Redesigning a two-helix minibinder against a charged helical surface of a Peptidase M23 protein

One methionine stands out on the target surface described here, because most of its neighbours along the helices carry a charge. The target is a Peptidase M23 protein from Bacteroidota, and the stretch shown may be only one domain of it. Every structure and every outcome below was computed, and none was measured in an assay.

Target sequence: MKNTYTKLLALSVFSATAFIACDSPAKKVEHATENLSEAKAELSQAQKDSVLDYETFKNESELRIAKNEEFIMAYKERMKKTKKELKEADQKMVDELEQKNINMRKKIEEFRTDGKDKWVDFKIEFNHDMDELGSAIKDLTVKNTH

That methionine is M73. Beside it lie the small A74 and the acidic E69, E70 and E77. The basic K80 and K81 sit toward one end of the site, while E62, E60, N59 and T56 lead toward the other. The binder is a 75-residue minibinder with two helices joined by a short loop around residues 37 to 39.

Starting design: NEEIRRQIRRLRRKLRRQIQELSDLEEELEEVEAEGDPDNAALIAAMRRRVALLERNIAHIAARIIALEVELAQQ

In the starting model, the binder's second helix did much of the work. R49, R50 and R56 formed salt bridges with the target's E69, E70 and E62, L43 rested on A74, and A46 lay against E70 and M73. Near the loop, the binder's E35 and D37 both paired with K81. Each mutant below was built on the working design, meaning the best version up to that point.

The first mutant was A63K/I66E, with both swaps on the second helix. A63 had no lasting contact with the target, whereas I66 packed against V13. The pair was predicted to stabilize the complex, and it became the working design. Neither K63 nor E66 settled on the target. The pose shifted, K14 came to pack on E60 and L43 on M73, and Q18 lost its hydrogen bond to E60. The contacts of the new side chains don't explain the gain.

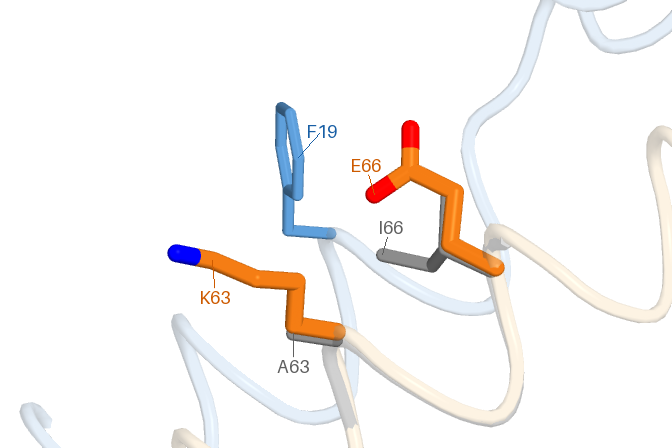
Close-up of I66E and A63K, with the old binder laid onto the new pose: old side chains gray, new ones orange, and the target's F19 blue. Only one of the repeated predictions is pictured each time, with dashes for its possible hydrogen bonds; the discussion ignores those that don't recur across predictions.

Next came L43I/L53Q. In the working design L43 packed on M73 and A74, and L53 made only slight contact with E62, L63 and A66. The modelled interface deteriorated, so the working design stayed as it was. I43 sat on E70 and A74 but no longer on M73, and Q53 packed on E62 and L63. Q18 and H60 gained hydrogen bonds, but the salt bridges from E35 to K81 and from R56 to E62 were gone. Losing those two charge pairs may have cost more than the new contacts returned.

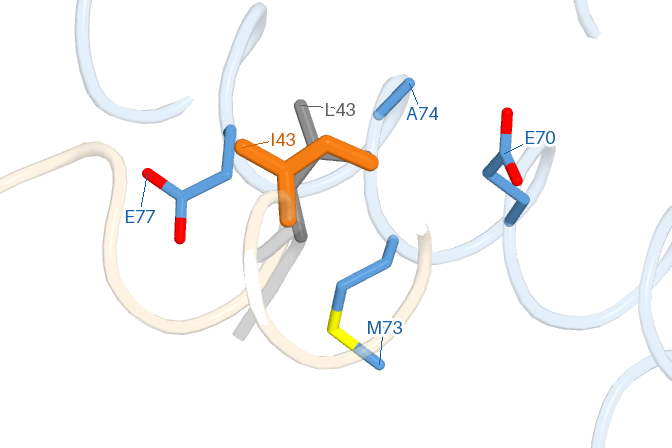
Close-up of L43I beside the target's E70, M73, A74 and E77.

The D39T/L43F mutant paired a loop swap with another change at position 43. D39 grazed E77, and L43 again lay on M73 and A74. This mutant ranked worse than the working design, which was kept. F43 still packed on M73 and A74, and T39 made light contact with E77 and K81. With the contacts so little changed, they don't account for the drop.

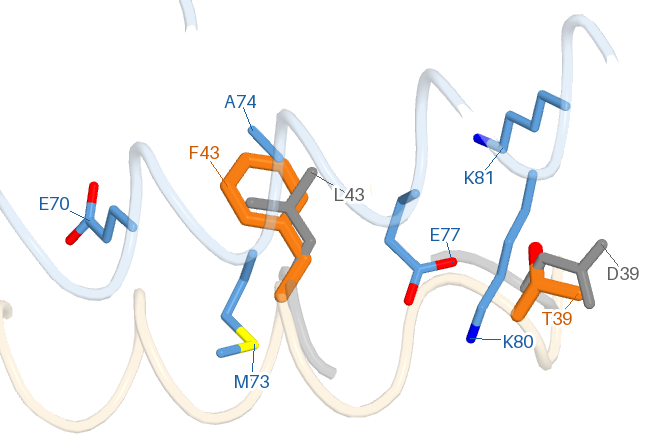
Close-up of L43F and D39T with the target's E70, M73, A74, E77, K80 and K81.

E71N was tried alone, near the far end of the second helix, where E71 lightly touched Q45. Its rank was about level with that of the working design, and it wasn't carried forward. N71 made no lasting contact, and R64 lost its hydrogen bond to T56. The old contact was slight, which probably left little to lose at this position.

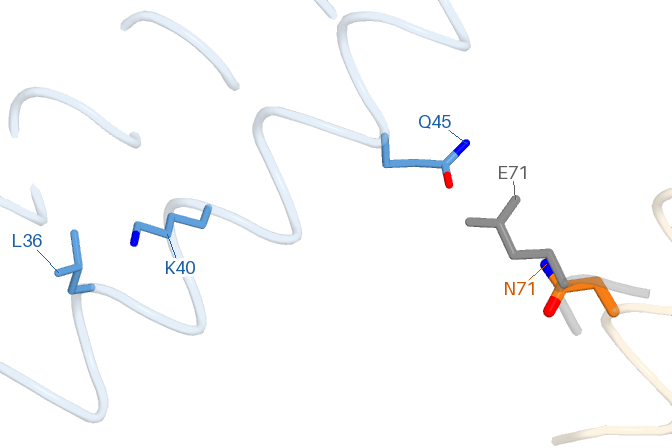
Close-up of E71N near the target's L36, K40 and Q45.

E21Y/E28N changed two acids on the first helix. E21 brushed L63 and K67, while E28 sat close to E70, a pairing of like charges. The mutant was predicted to destabilize the complex, and the working design stood. Neither Y21 nor N28 held on to the target, and N57 lost its hydrogen bond to the backbone of N59. Removing the negative charge near E70 should have eased some repulsion, but in this pair that evidently wasn't enough.

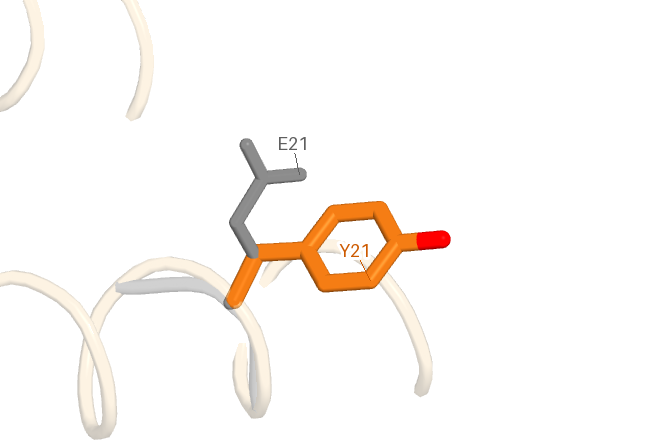
Close-up of E21Y, with the old binder laid onto the new pose and no target residue near enough to be drawn.

In D39W/E66M, one swap fell in the loop and the other at a position changed earlier. D39 only grazed E77, and E66 had no lasting contact. The modelled interface deteriorated, and neither swap was kept. W39 packed on K80, M66 lightly touched V13, and I65 packed on V13 too. Meanwhile E35 lost its salt bridge with K81, and A46 came away from E70. The lost charge pair is a plausible cost that the new tryptophan contact didn't cover.

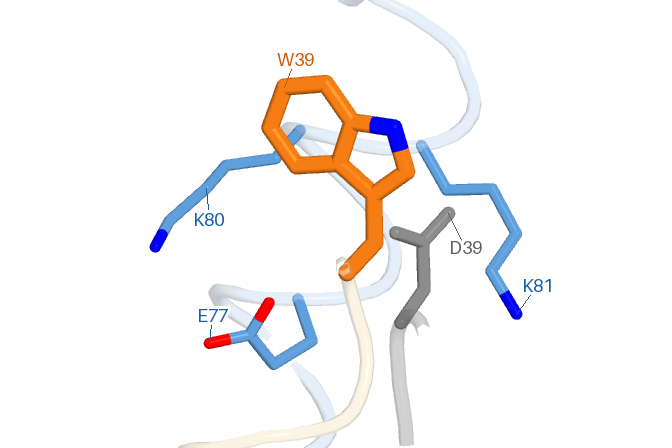
Close-up of D39W with the target's E77, K80 and K81.

K14N/L43N put asparagine at two contact positions. K14 packed on E60 and formed a salt bridge with it, and L43 covered M73 and A74. The mutant ranked worse, and the working design was unchanged. N14 kept a hydrogen bond to E60, while at position 43 the binder's backbone, not the asparagine side chain, bonded to E77. The likely costs are the positive charge lost opposite E60 and the greasy contact lost at M73 and A74, though the pair can't say which mattered more.

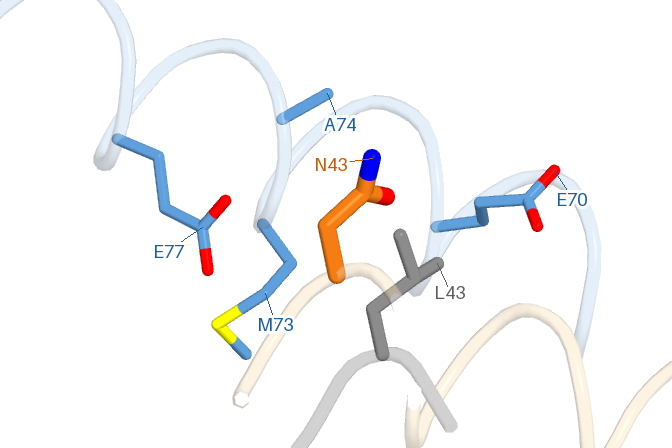
Close-up of L43N with the target's E70, M73, A74 and E77.

L22W/R56Y placed an aromatic residue on each helix. L22 had no lasting target contact, while R56 bonded to N59 and formed a salt bridge with E62. This mutant was predicted to destabilize the complex strongly, and it was dropped. W22 packed on A10 and Y56 on N59, but the salt bridge with E62 disappeared, as did N57's hydrogen bond to the backbone of N59. Tyrosine has no positive charge to offer E62, which may explain part of the fall.

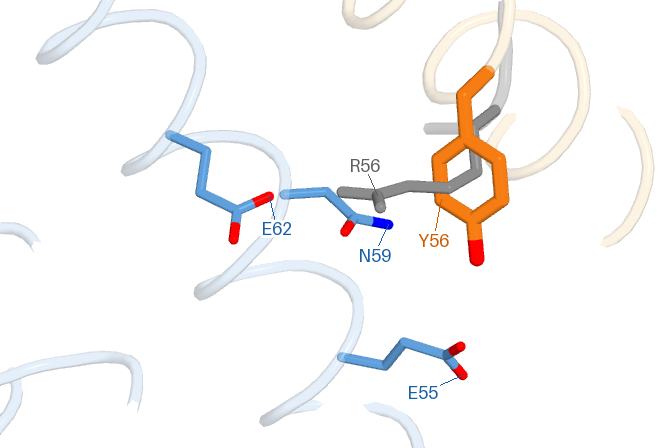
Close-up of R56Y with the target's E55, N59 and E62.

A46E was a single swap in the middle of the second helix, where A46 packed on E70. The mutant ranked far worse, and the working design held. The model could no longer place E46 against the target with any confidence. A larger, negatively charged side chain beside E70 would be expected to meet repulsion, and no other swap was present to share the blame.

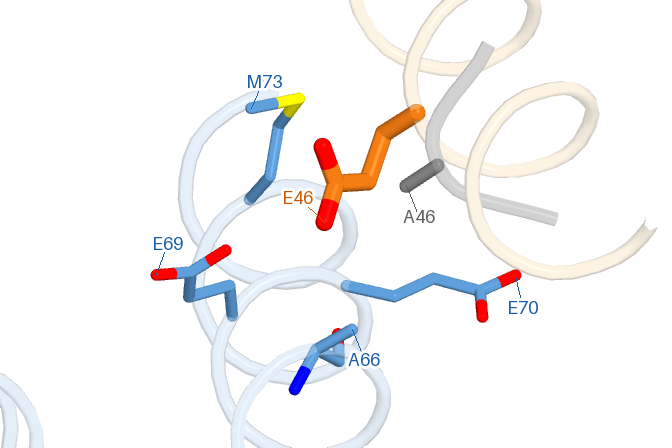
Close-up of A46E with the target's A66, E69, E70 and M73.

E30D/L43F brought phenylalanine back to position 43 with a different partner. E30 had no lasting target contact, and L43 sat on M73 and A74 as before. Once more the modelled interface deteriorated, and the working design was retained. D30 also stayed clear of the target, while F43 packed on E70 as well as on M73 and A74. The extra contact didn't bring a better rank, and the contacts don't show why.

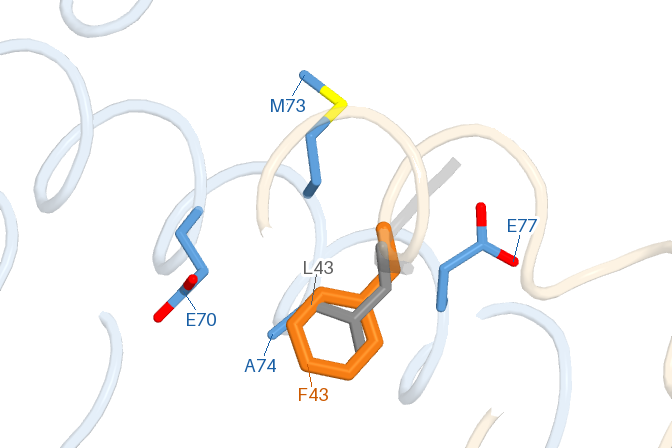
Close-up of L43F with the target's E70, M73, A74 and E77.

L22V/L43V trimmed two leucines to valine. L22 had no lasting contact with the target, and L43 packed on M73 and A74. The pair was predicted to destabilize the complex by a wide margin and wasn't adopted. V22 remained without a contact, and V43 reached M73, A74 and E77. N57 swapped its contacts with N59 for a hydrogen bond to E60. Since V43 kept its neighbours, the target contacts don't explain so large a loss.

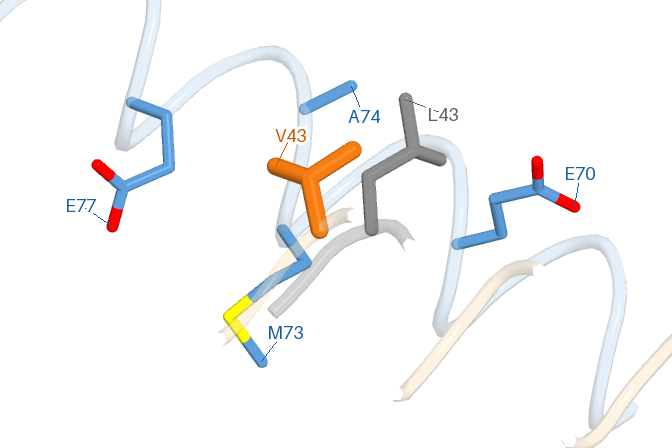
Close-up of L43V with the target's E70, M73, A74 and E77.

Q18V/I58M changed one residue on each helix. Q18 lightly touched E60 and L63, and I58 had no lasting contact. The rank was essentially unchanged, and the swaps weren't carried forward. Neither V18 nor M58 held a target residue. K14 stopped packing on E60, and N57 lost both its packing on N59 and its hydrogen bond to that residue's backbone. The two original side chains contributed little contact, which fits the flat result.

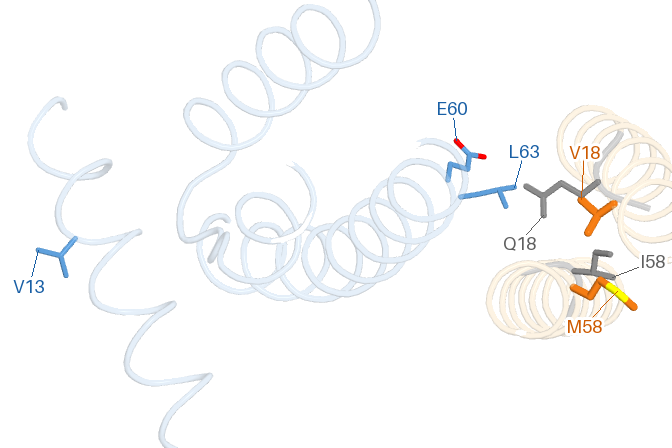
Close-up of Q18V and I58M with the target's V13, E60 and L63.

Q18D/D37Y returned to position 18 and added a loop swap. Q18 made slight contact with E60 and L63, while D37 held a salt bridge with K81. The modelled interface improved, and this mutant became the working design. Y37 packed on E77 and K81 and bonded to the backbone of K81. L43 gained contact with E77, and N57 with E60, although R56 lost its salt bridge with E62. D18 sits near E60, where like charges should repel, so the broad aromatic contact of Y37 is the likelier source of the gain. The two swaps were never separated, however.

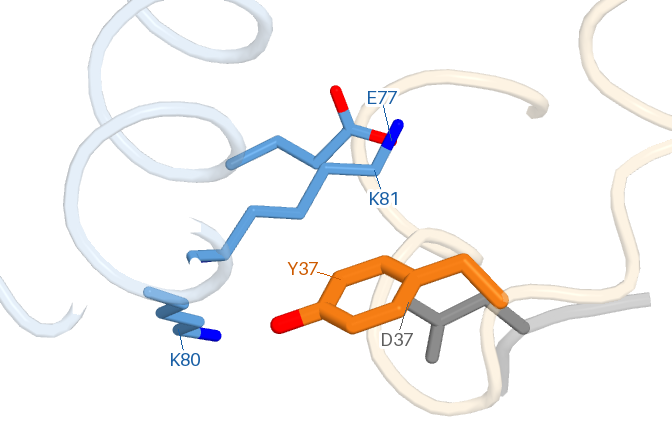
Close-up of D37Y with the target's E77, K80 and K81, the old binder laid onto the new pose.

E35M/R49H removed a charged side chain from each helix. E35 formed a salt bridge with K81, despite lying near the like-charged E77, and R49 formed one with E69. The mutant ranked worse, so the working design remained. M35 found no lasting contact, and H49 only brushed A66. R56 regained its bonds to N59 and E62, and N40 bonded to K81, but K14 lost its salt bridge with E60. Losing the pairs at K81 and E69 together is a reasonable explanation, with the share of each unknown.

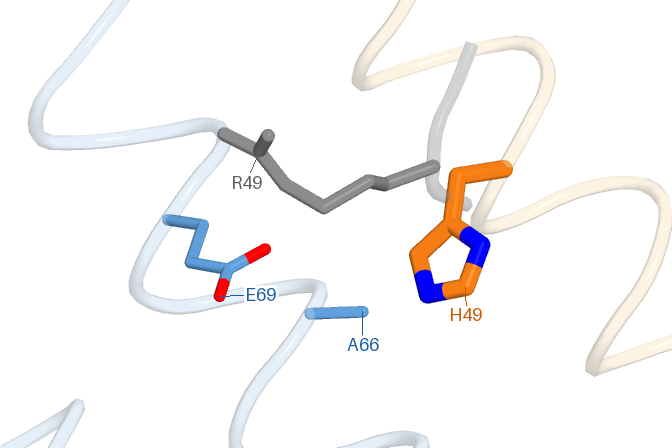
Close-up of R49H with the target's A66 and E69.

R50K was tested by itself. R50 packed on A66 and K67 and formed a salt bridge with E70. The swap was predicted to destabilize the complex, and the arginine stayed. K50 kept the same packing and the same salt bridge, and R56 regained its bonds to N59 and E62, but A46 no longer packed on E70. Positive charge alone therefore seems not to be enough here, and arginine's larger charged group may suit the spot better.

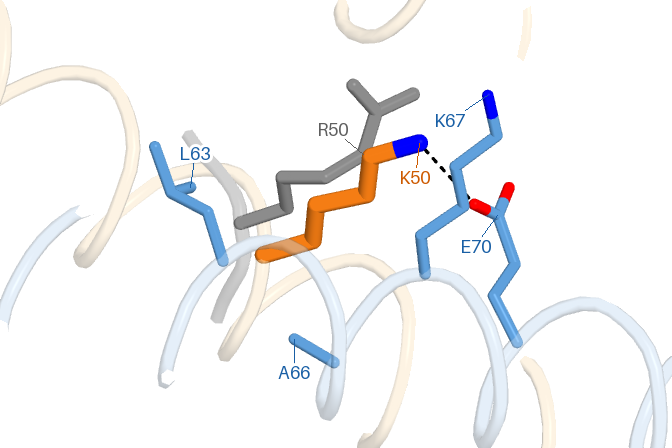
Close-up of R50K with the target's L63, A66, K67 and E70.

Q7E/R64Q worked toward the outer part of the interface. Q7 slightly touched D49, while R64 packed on L52 and bonded to T56. The mutant came out level with the working design, which wasn't replaced. E7 made no lasting contact, and Q64 touched L52 and T56 only lightly. R56 again bonded to N59 and E62, and H60 packed on T56. Those gains may have offset what R64 gave up.

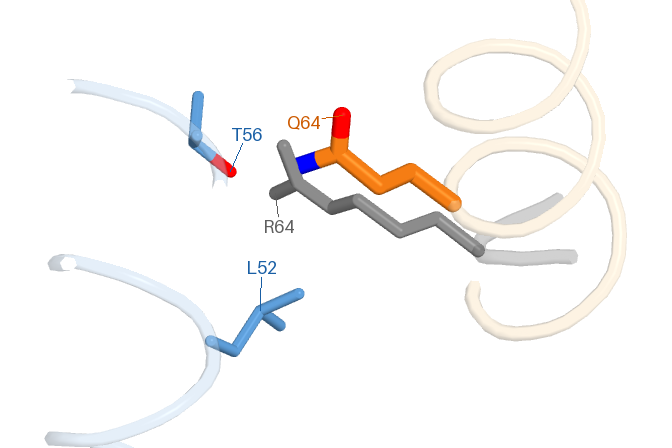
Close-up of R64Q with the target's L52 and T56.

E26K/E55F altered two acids facing the target's first few residues. E26 lightly touched N3 and T6, and E55 had a hydrogen bond to N3. The modelled interface deteriorated severely, and both swaps were discarded. Neither K26 nor F55 could be placed with confidence, so there are no reliable new contacts to explain the result. Phenylalanine can't replace the hydrogen bond E55 made, but that loss alone seems small beside the drop.

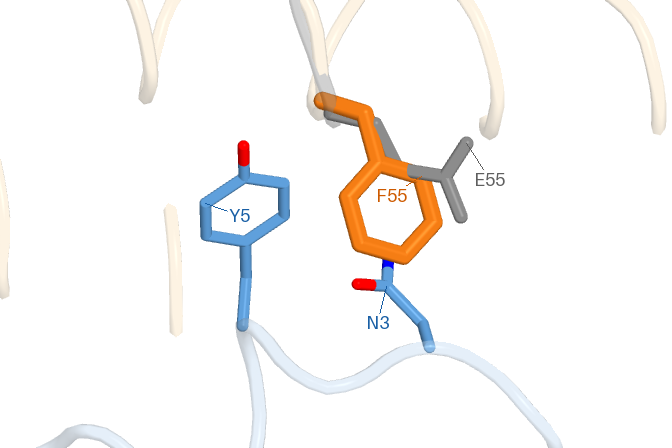
Close-up of E55F with the target's N3 and Y5, the variant laid onto the earlier design's pose.

N40S was a single swap where the loop meets the second helix. N40 packed on E77. The mutant was predicted to stabilize the complex, and it became the working design. S40 formed a hydrogen bond to E77. Y37 bonded to the backbone of K80, D39 packed on K80, and R56 bonded to N59, while L43 drew away from E77. The smaller polar side chain may let the loop sit closer to the lysines, and here the gain belongs to one swap.

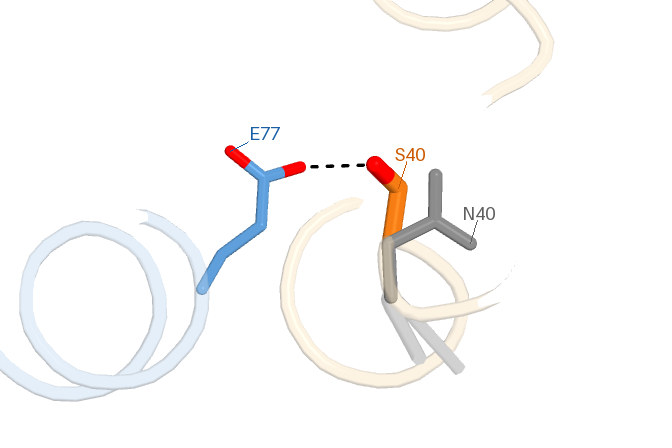
Close-up of N40S beside the target's E77.

That mutant was the best design of the run. It carries Q18D, D37Y, N40S, A63K and I66E, ranked far better than the start, and has a confidently modelled interface.

Final design: NEEIRRQIRRLRRKLRRDIQELSDLEEELEEVEAEGYPDSAALIAAMRRRVALLERNIAHIAKRIEALEVELAQQ

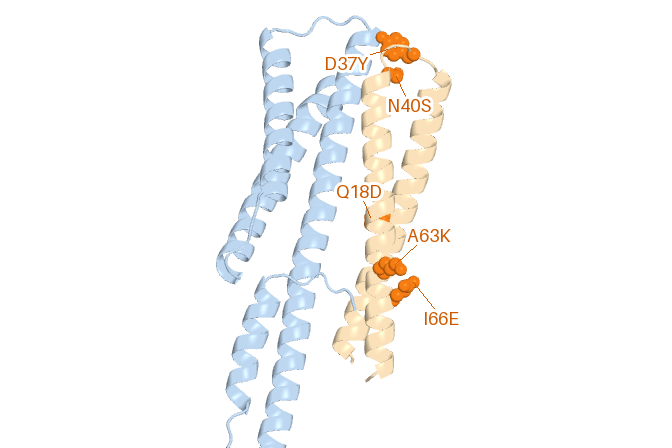
The whole final complex, with the target in pale blue, the binder in pale orange, and the side chains that differ from the start as orange spheres.

Taken together, the predictions favor a binder that answers this target's charges along its second helix and keeps a small greasy patch at M73 and A74. Leucine looks best at position 43: isoleucine, phenylalanine, asparagine and valine all ranked worse there, though always alongside another swap. Position 46 wants a small, uncharged side chain, and the single swap to glutamate is clear evidence against a negative charge beside E70. Position 50 favors arginine over lysine, also from a single swap. Arginines at 49 and 56 fit the acidic E69 and E62, but their replacements were tested only in pairs.

Around the loop, the predictions favor tyrosine at 37 against E77 and K81, with some doubt because it arrived with Q18D, and serine at 40, which earned its place alone. Keeping E35 to pair with K81 and D39 near K80 also seems wise, though again only pairs were tested. Position 71 tolerated its swap, as did the pairs at 18 and 58 and at 7 and 64, so these look like freer places to vary. Things to avoid are acids facing the glutamate-rich stretch, the loss of arginines that pair with it, and the assumption that more contact means a better design. Phenylalanine at 43 and tryptophan at 39 both gained contacts in mutants that ranked worse.